# Fitting a nanobody to a Pacearchaeota nuclease domain

The target was the Phage-Barnase-EndoU-ColicinE5/D-RelE like nuclease 2 domain-containing protein from Candidatus Pacearchaeota.

Target sequence: MVRGDIVFEVDDRNGKKIRLTKKQWRHITKYHRYMANYLEEIKETLIDPIRITDSLYDEKVRYHFTYLKHISHSKKYLLVAVRYLNGEGFVVTAYLEKNIK

Starting nanobody, numbered sequentially: QVQLQESGGGLVQAGGSLRLSCAASGRIEFGLVFGWYRQAPGKEREFVATITSDGTTEYADSVKGRFTISRDNAKNTVYLQMNSLKPEDTAVYYCAALHLPLEGGDLTEESSYDYWGQGTQVTVSS

The two are predicted to dock like this:
Amino acid sequence: MVRGDIVFEVDDRNGKKIRLTKKQWRHITKYHRYMANYLEEIKETLIDPIRITDSLYDEKVRYHFTYLKHISHSKKYLLVAVRYLNGEGFVVTAYLEKNIK
Amino acid sequence: QVQLQESGGGLVQAGGSLRLSCAASGRIEFGLVFGWYRQAPGKEREFVATITSDGTTEYADSVKGRFTISRDNAKNTVYLQMNSLKPEDTAVYYCAALHLPLEGGDLTEESSYDYWGQGTQVTVSS
């Protein structure tokens, strides 16, 4: 990964680095256009999620959640999916959901 | 393991309408993305429409303004409302789904989808 290709890098609660690449940010904002307004909330969700759940279909993926009580959107849970490889995480997607399952 | 079952196909006169349905069953997580594809005789399967779990849609240029994709998350069902049908729309229509788009994945590419239905025939007579 070239240095200029990263939107952000944060450490999660366990000290693992999680990165969002520019390529993946373009994908997220293409398919979830409103996410362009939530970049800081994505970072904060990775740093301090209210809940993390495992994916049933990809053992390397975990879903990170936070609740955004002040937004006007009807779905107030921000979901950030992270794929972990070799002790590091990469953001796969992000969008709003109405509940945590 | 997600199973997809299409319904609603049939024979219709040009200018008419049909509504296709696709019900998903099995183990379903957050964020199931649906797509519709079609394959006319002698042609490759082509993209028609896609809808994300939060309602973002994309359409092939050939169907924009005539077809509408929608979904009912409570029923894990996706719909394709097809209006102003033309003989060129004659094809087998396939429902497709995936749980998690991969990095760089294009939801108009059929290789992005993990699960496929058996298809439903739509025939538009002139």

Every structure and outcome here was predicted by computer, not measured in a lab.

## CDR3 and the target's strands

The first mutant changed L to F at position 100, in the binder's CDR3 loop, where leucine rested against target V61. With this change, the binder was expected to bind far less tightly. It could not be placed reliably on the target, perhaps because a rigid ring fitted poorly where the smaller leucine had been.

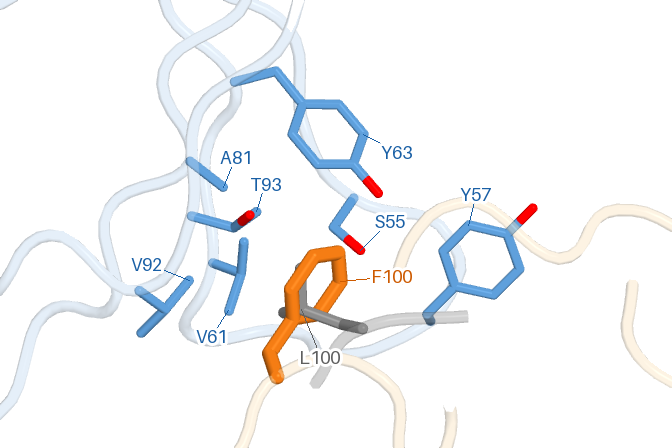
L to F at position 100 near target V61 and Y63, with the old side chain gray, the new one orange and target residues blue. These views use one predicted model apiece and draw its polar contacts as dashes; the text counts only contacts that most of the models share.

Next came G to K at position 31, in CDR1, with L to E at position 100. The glycine's backbone had hydrogen-bonded to target Y95, while the leucine touched target V61. The pair produced much weaker predicted binding, with no dependable placement. Either new charge may have been costly to bury.

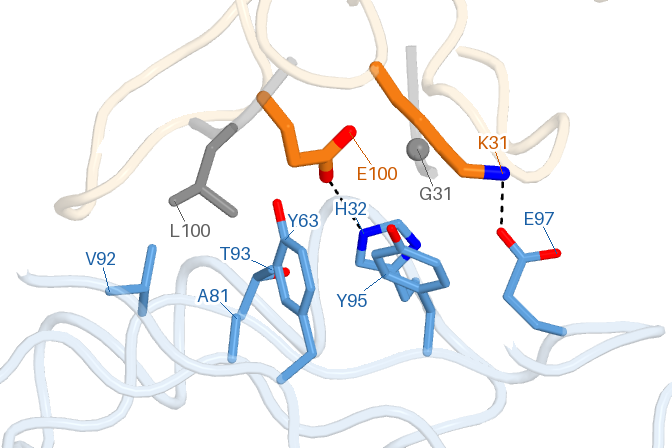
G to K at position 31 and L to E at position 100, near target Y63 and Y95.

D to L at position 114 replaced a CDR3 aspartate that had no lasting contact with the target. The predicted effect was strongly favorable, and this became the best design so far. The leucine made no steady contact either, but the binder shifted: its F30 reached target E97, its L100 met target Y95, and its E29 traded hydrogen bonds with target S55 and L56 for one to Y57. Removing the charge may have let CDR3 settle differently.

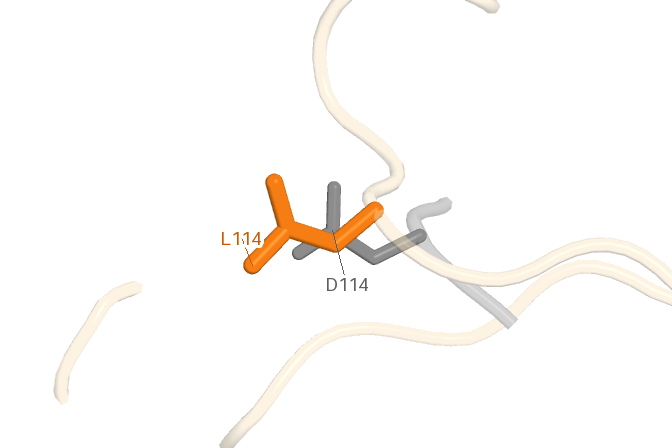
D to L at position 114, with no target residue close enough to show.

## Around target Y31 and Y95

On that design, T to V at position 56 was combined with L to I at position 98. The CDR2 threonine had touched target Y31 and hydrogen-bonded to its backbone; the CDR3 leucine had no regular partner. With both applied, predicted binding was enhanced, and both were kept. Valine still touched target Y31 without the hydrogen bond, while binder E58 gained contact with target K30, and binder P101 with target Y95. Better packing may explain the gain, though neither change was tested alone.

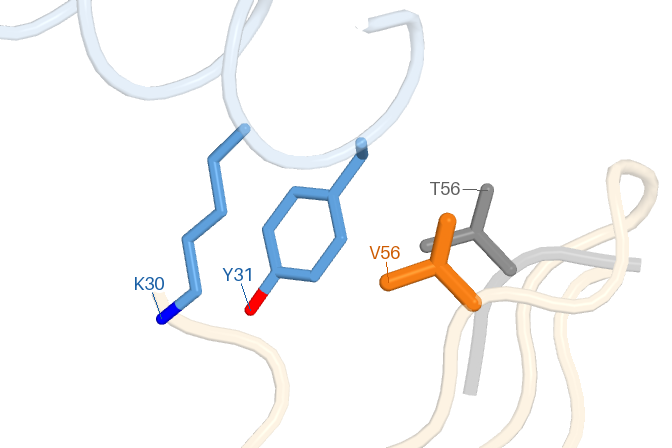
T to V at position 56, beside target K30 and Y31.

Another mutant changed L to Y at position 100 and L to G at position 107. These CDR3 leucines had lain against target Y95 and Y31, respectively. It was predicted to bind far less strongly than the best design so far, and no convincing complex emerged. Tyrosine may have been too bulky, and glycine left no side chain to cover target Y31.

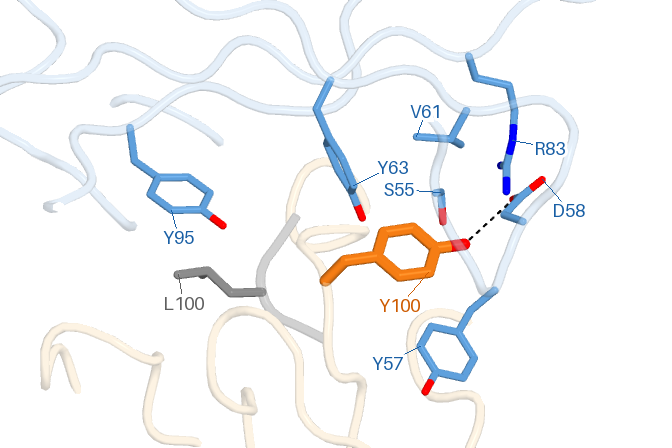
L to Y at position 100, near target V61, Y63 and Y95.

R to G at position 27 came with P to L at position 101. The CDR1 arginine had only grazed target L56 and Y57, whereas the CDR3 proline sat against target Y63 and Y95. The prediction classed this mutant as sharply affinity-lowering, with its placement uncertain. Both adding glycine and removing proline can loosen a loop, so either could have been responsible.

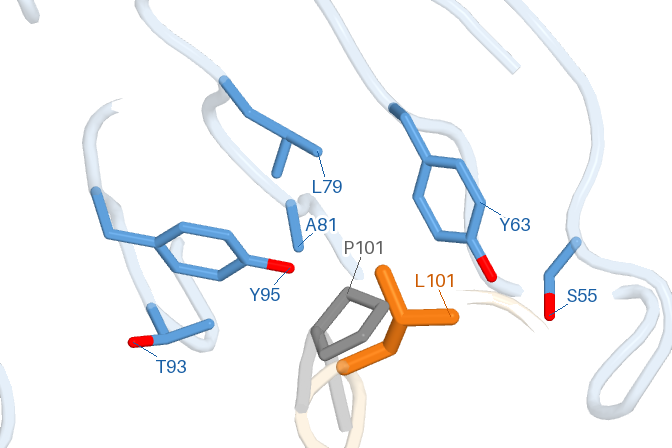
P to L at position 101, near target Y63, L79 and Y95.

T to L at position 52 altered another CDR2 residue touching target Y31. With it, the binder was expected to bind far less tightly. No trustworthy complex was available to explain why.

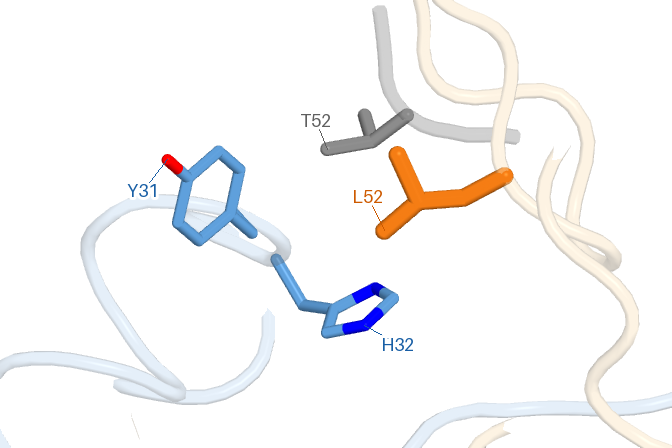
T to L at position 52, beside target Y31 and H32.

E to I at position 58 was paired with Y to I at position 115. The CDR2 glutamate had formed a salt bridge with target K30 and a hydrogen bond with target Y31; the CDR3 tyrosine brushed target Y57. The pair produced roughly unaltered predicted binding and was not kept. Binder I58 lay against target Y31, binder V56 lost that contact, and binder E29 reached target L56. Nonpolar contact may have offset the lost polar bonds.

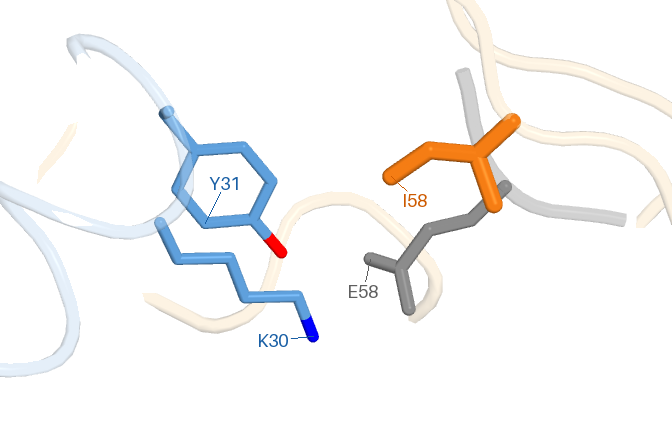
E to I at position 58, beside target K30 and Y31.

E to P at position 110 changed a CDR3 residue without a stable target contact. It had essentially no predicted effect and was left behind. Binder E58 lost some packing against target K30, but the proline also stayed off the target, probably explaining the tolerance.

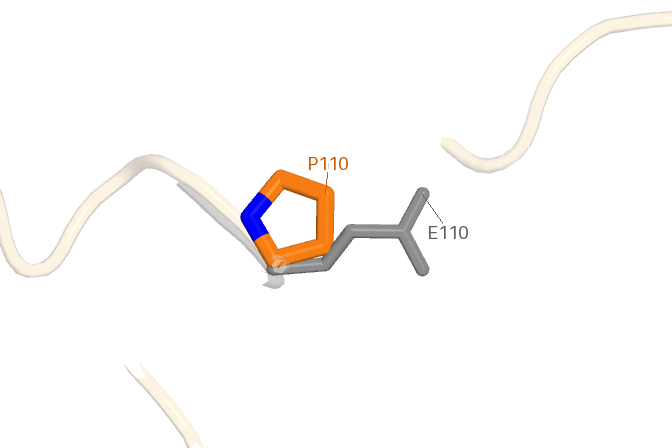
E to P at position 110, with no target residue near enough to draw.

## The patch at target Y63 and L79

E to D at position 58 shortened the partner of target K30 and Y31, while P to V at position 101 replaced the ring beside target Y63 and Y95. With both applied, predicted binding was greatly reduced. Aspartate kept the salt bridge but lost target Y31. Valine added target Y57 and L79 to proline's contacts, while binder E103 lost packing against target H32 and T93. Glutamate's reach or proline's stiffness may have mattered more than the extra contacts.

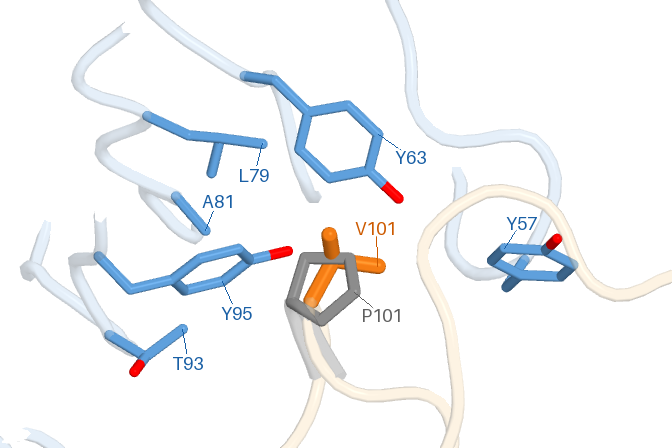
P to V at position 101, among target Y57, Y63, L79 and Y95.

The next mutant changed F to W at position 30 and V to G at position 56. The CDR1 phenylalanine had nestled against target Y63, L79 and K101, and the valine against target Y31. It was computed to bind much less strongly than the best design so far. Tryptophan additionally reached target F65 and E97, but glycine lost target Y31 and binder P101 lost target Y95. The larger ring may have displaced CDR3, or glycine may have loosened CDR2.

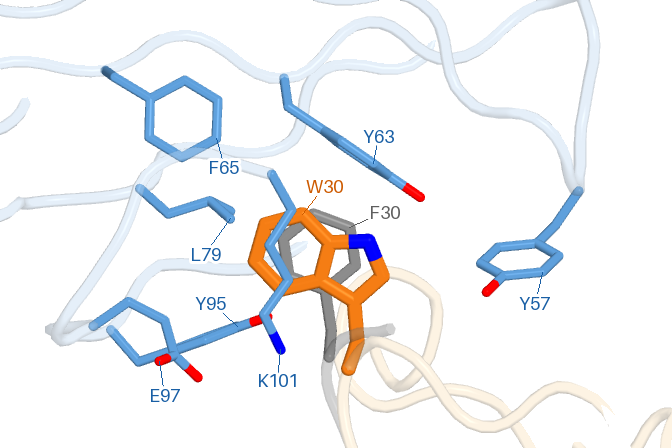
F to W at position 30, among target Y63, F65, L79, E97 and K101.

## Around target H27 and Y57

T to L at position 52 returned, now with E to A at position 103. The threonine had touched target Y31. The CDR3 glutamate had hydrogen-bonded to target H32 and T93 through its side chain, and to target H27 through its backbone. This mutant was predicted to be affinity-enhancing and became the best design so far.

Leucine kept the contact with target Y31, and alanine kept only the backbone bond. Binder P101 gained target L79 and binder L107 a backbone bond to target Y31, though other contacts went, including binder D54's bond to target H32. Since the same leucine had fared badly alone, trimming the glutamate may have let the loops accommodate it. Alanine was never tried by itself.

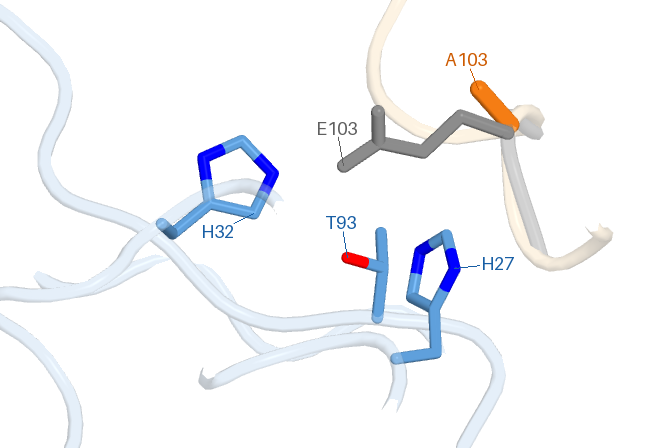
E to A at position 103, near target H27, H32 and T93.

From there, L to Q at position 52 joined P to Y at position 101. The leucine had contacted target Y31, and the proline target Y63, L79 and Y95. With these changes, the binder was expected to bind far less tightly, and it found no reliable placement. Losing proline's constraint was again a plausible cause, though the polar glutamine could have contributed.

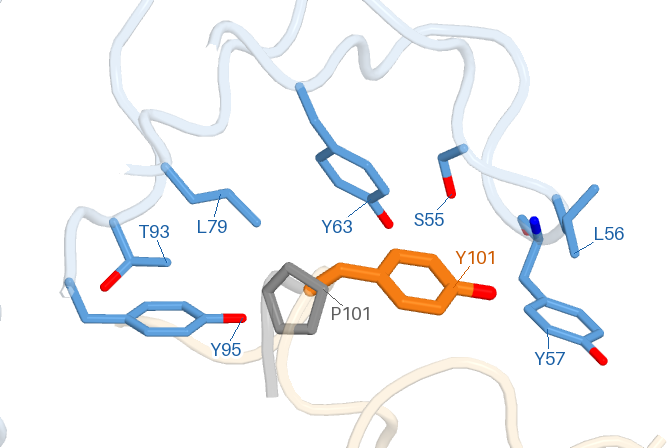
P to Y at position 101, overlaid on the earlier design's pose near target Y63, L79 and Y95.

Y to F at position 115 removed the hydroxyl from a ring that skimmed target Y57. It produced little difference in predicted binding and was not adopted. Phenylalanine made no lasting contact, suggesting that the glancing touch had contributed little.

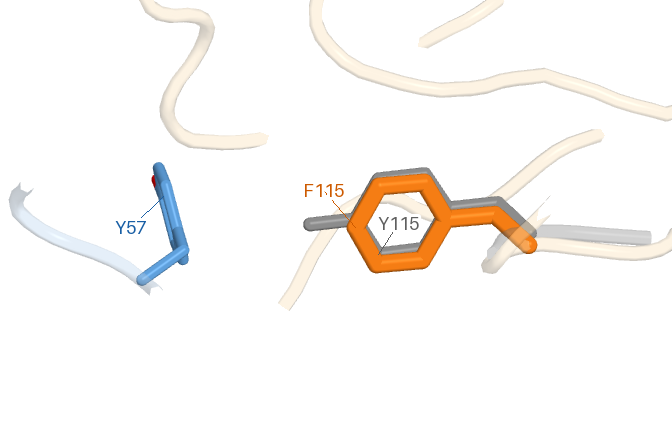
Y to F at position 115, near target Y57.

I to T at position 28 came with G to I at position 104. The CDR1 isoleucine had lightly touched target Y57, while the CDR3 glycine's backbone hydrogen-bonded to target Q24 and H27. The predicted effect was strongly unfavorable. Threonine had no steady partner. The new isoleucine reached target V92 and T93 but lost the H27 bond, and binder F30 lost target Y63 and F65. A bulky side chain here may have pushed the loops out of position.

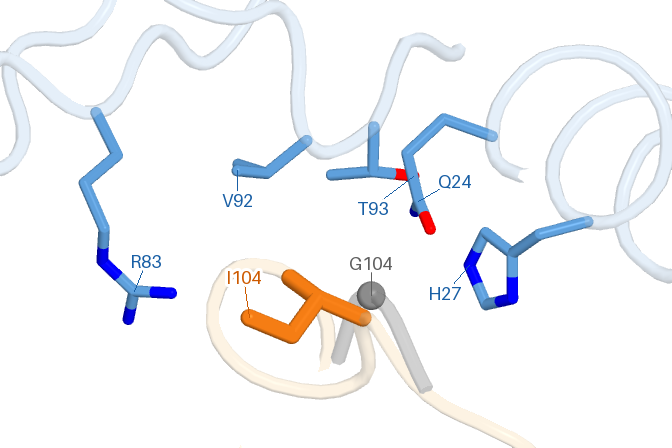
G to I at position 104, near target Q24, H27, V92 and T93.

E to L at position 29 replaced a CDR1 glutamate that lay against target Y57 and hydrogen-bonded to target S55, Y63 and the backbone of L56. With it applied, predicted binding was greatly reduced, and the binder had no well-defined position. The likely reason was that leucine's side chain cannot accept hydrogen bonds.

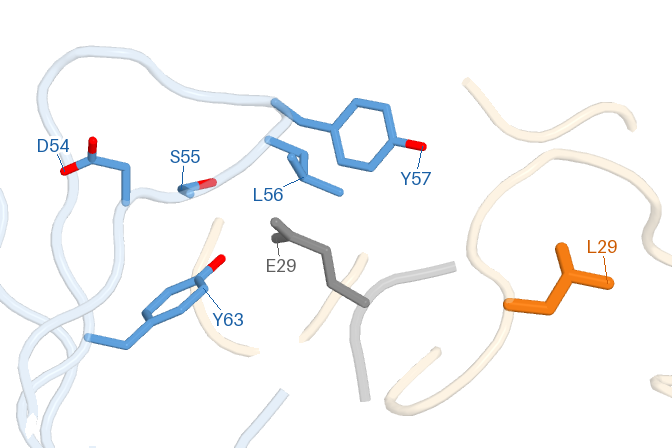
E to L at position 29, overlaid on the earlier design's pose near target S55, L56, Y57 and Y63.

## The whole interface

The best design overall carried T to L at position 52, T to V at position 56, L to I at position 98, E to A at position 103 and D to L at position 114. It was predicted to bind far better than the starting nanobody.

Final sequence: QVQLQESGGGLVQAGGSLRLSCAASGRIEFGLVFGWYRQAPGKEREFVATILSDGVTEYADSVKGRFTISRDNAKNTVYLQMNSLKPEDTAVYYCAAIHLPLAGGDLTEESSYLYWGQGTQVTVSS

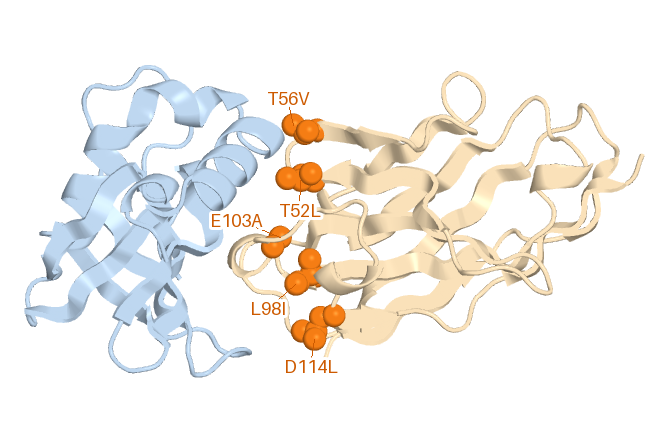
The final complex, with the target pale blue, the binder pale orange and side chains that differ from the start as orange spheres.

The predictions favored a hydrogen-bond acceptor, glutamate, at binder position 29, facing target S55, L56 and Y63. Nearby, they favored hydrophobic binder residues F30, L100 and P101 over the strands bearing target Y63, L79 and Y95. Along the target's helix, the preferred design used small residues at binder positions 103 and 104 for backbone bonds to target H27, leucines at 52 and 107 against target Y31, and glutamate at 58 beside target K30, although that salt bridge appeared dispensable. Leucine at 52 was favored only alongside alanine at 103. Off the contact surface, leucine was strongly preferred to aspartate at 114.

The predictions argued against leucine at 29, rings or a negative charge at 100, replacing proline at 101, and extra bulk at 30 or 104, though most of that evidence came from paired changes. Extra contacts at one position were not enough when the rest of the interface lost its fit.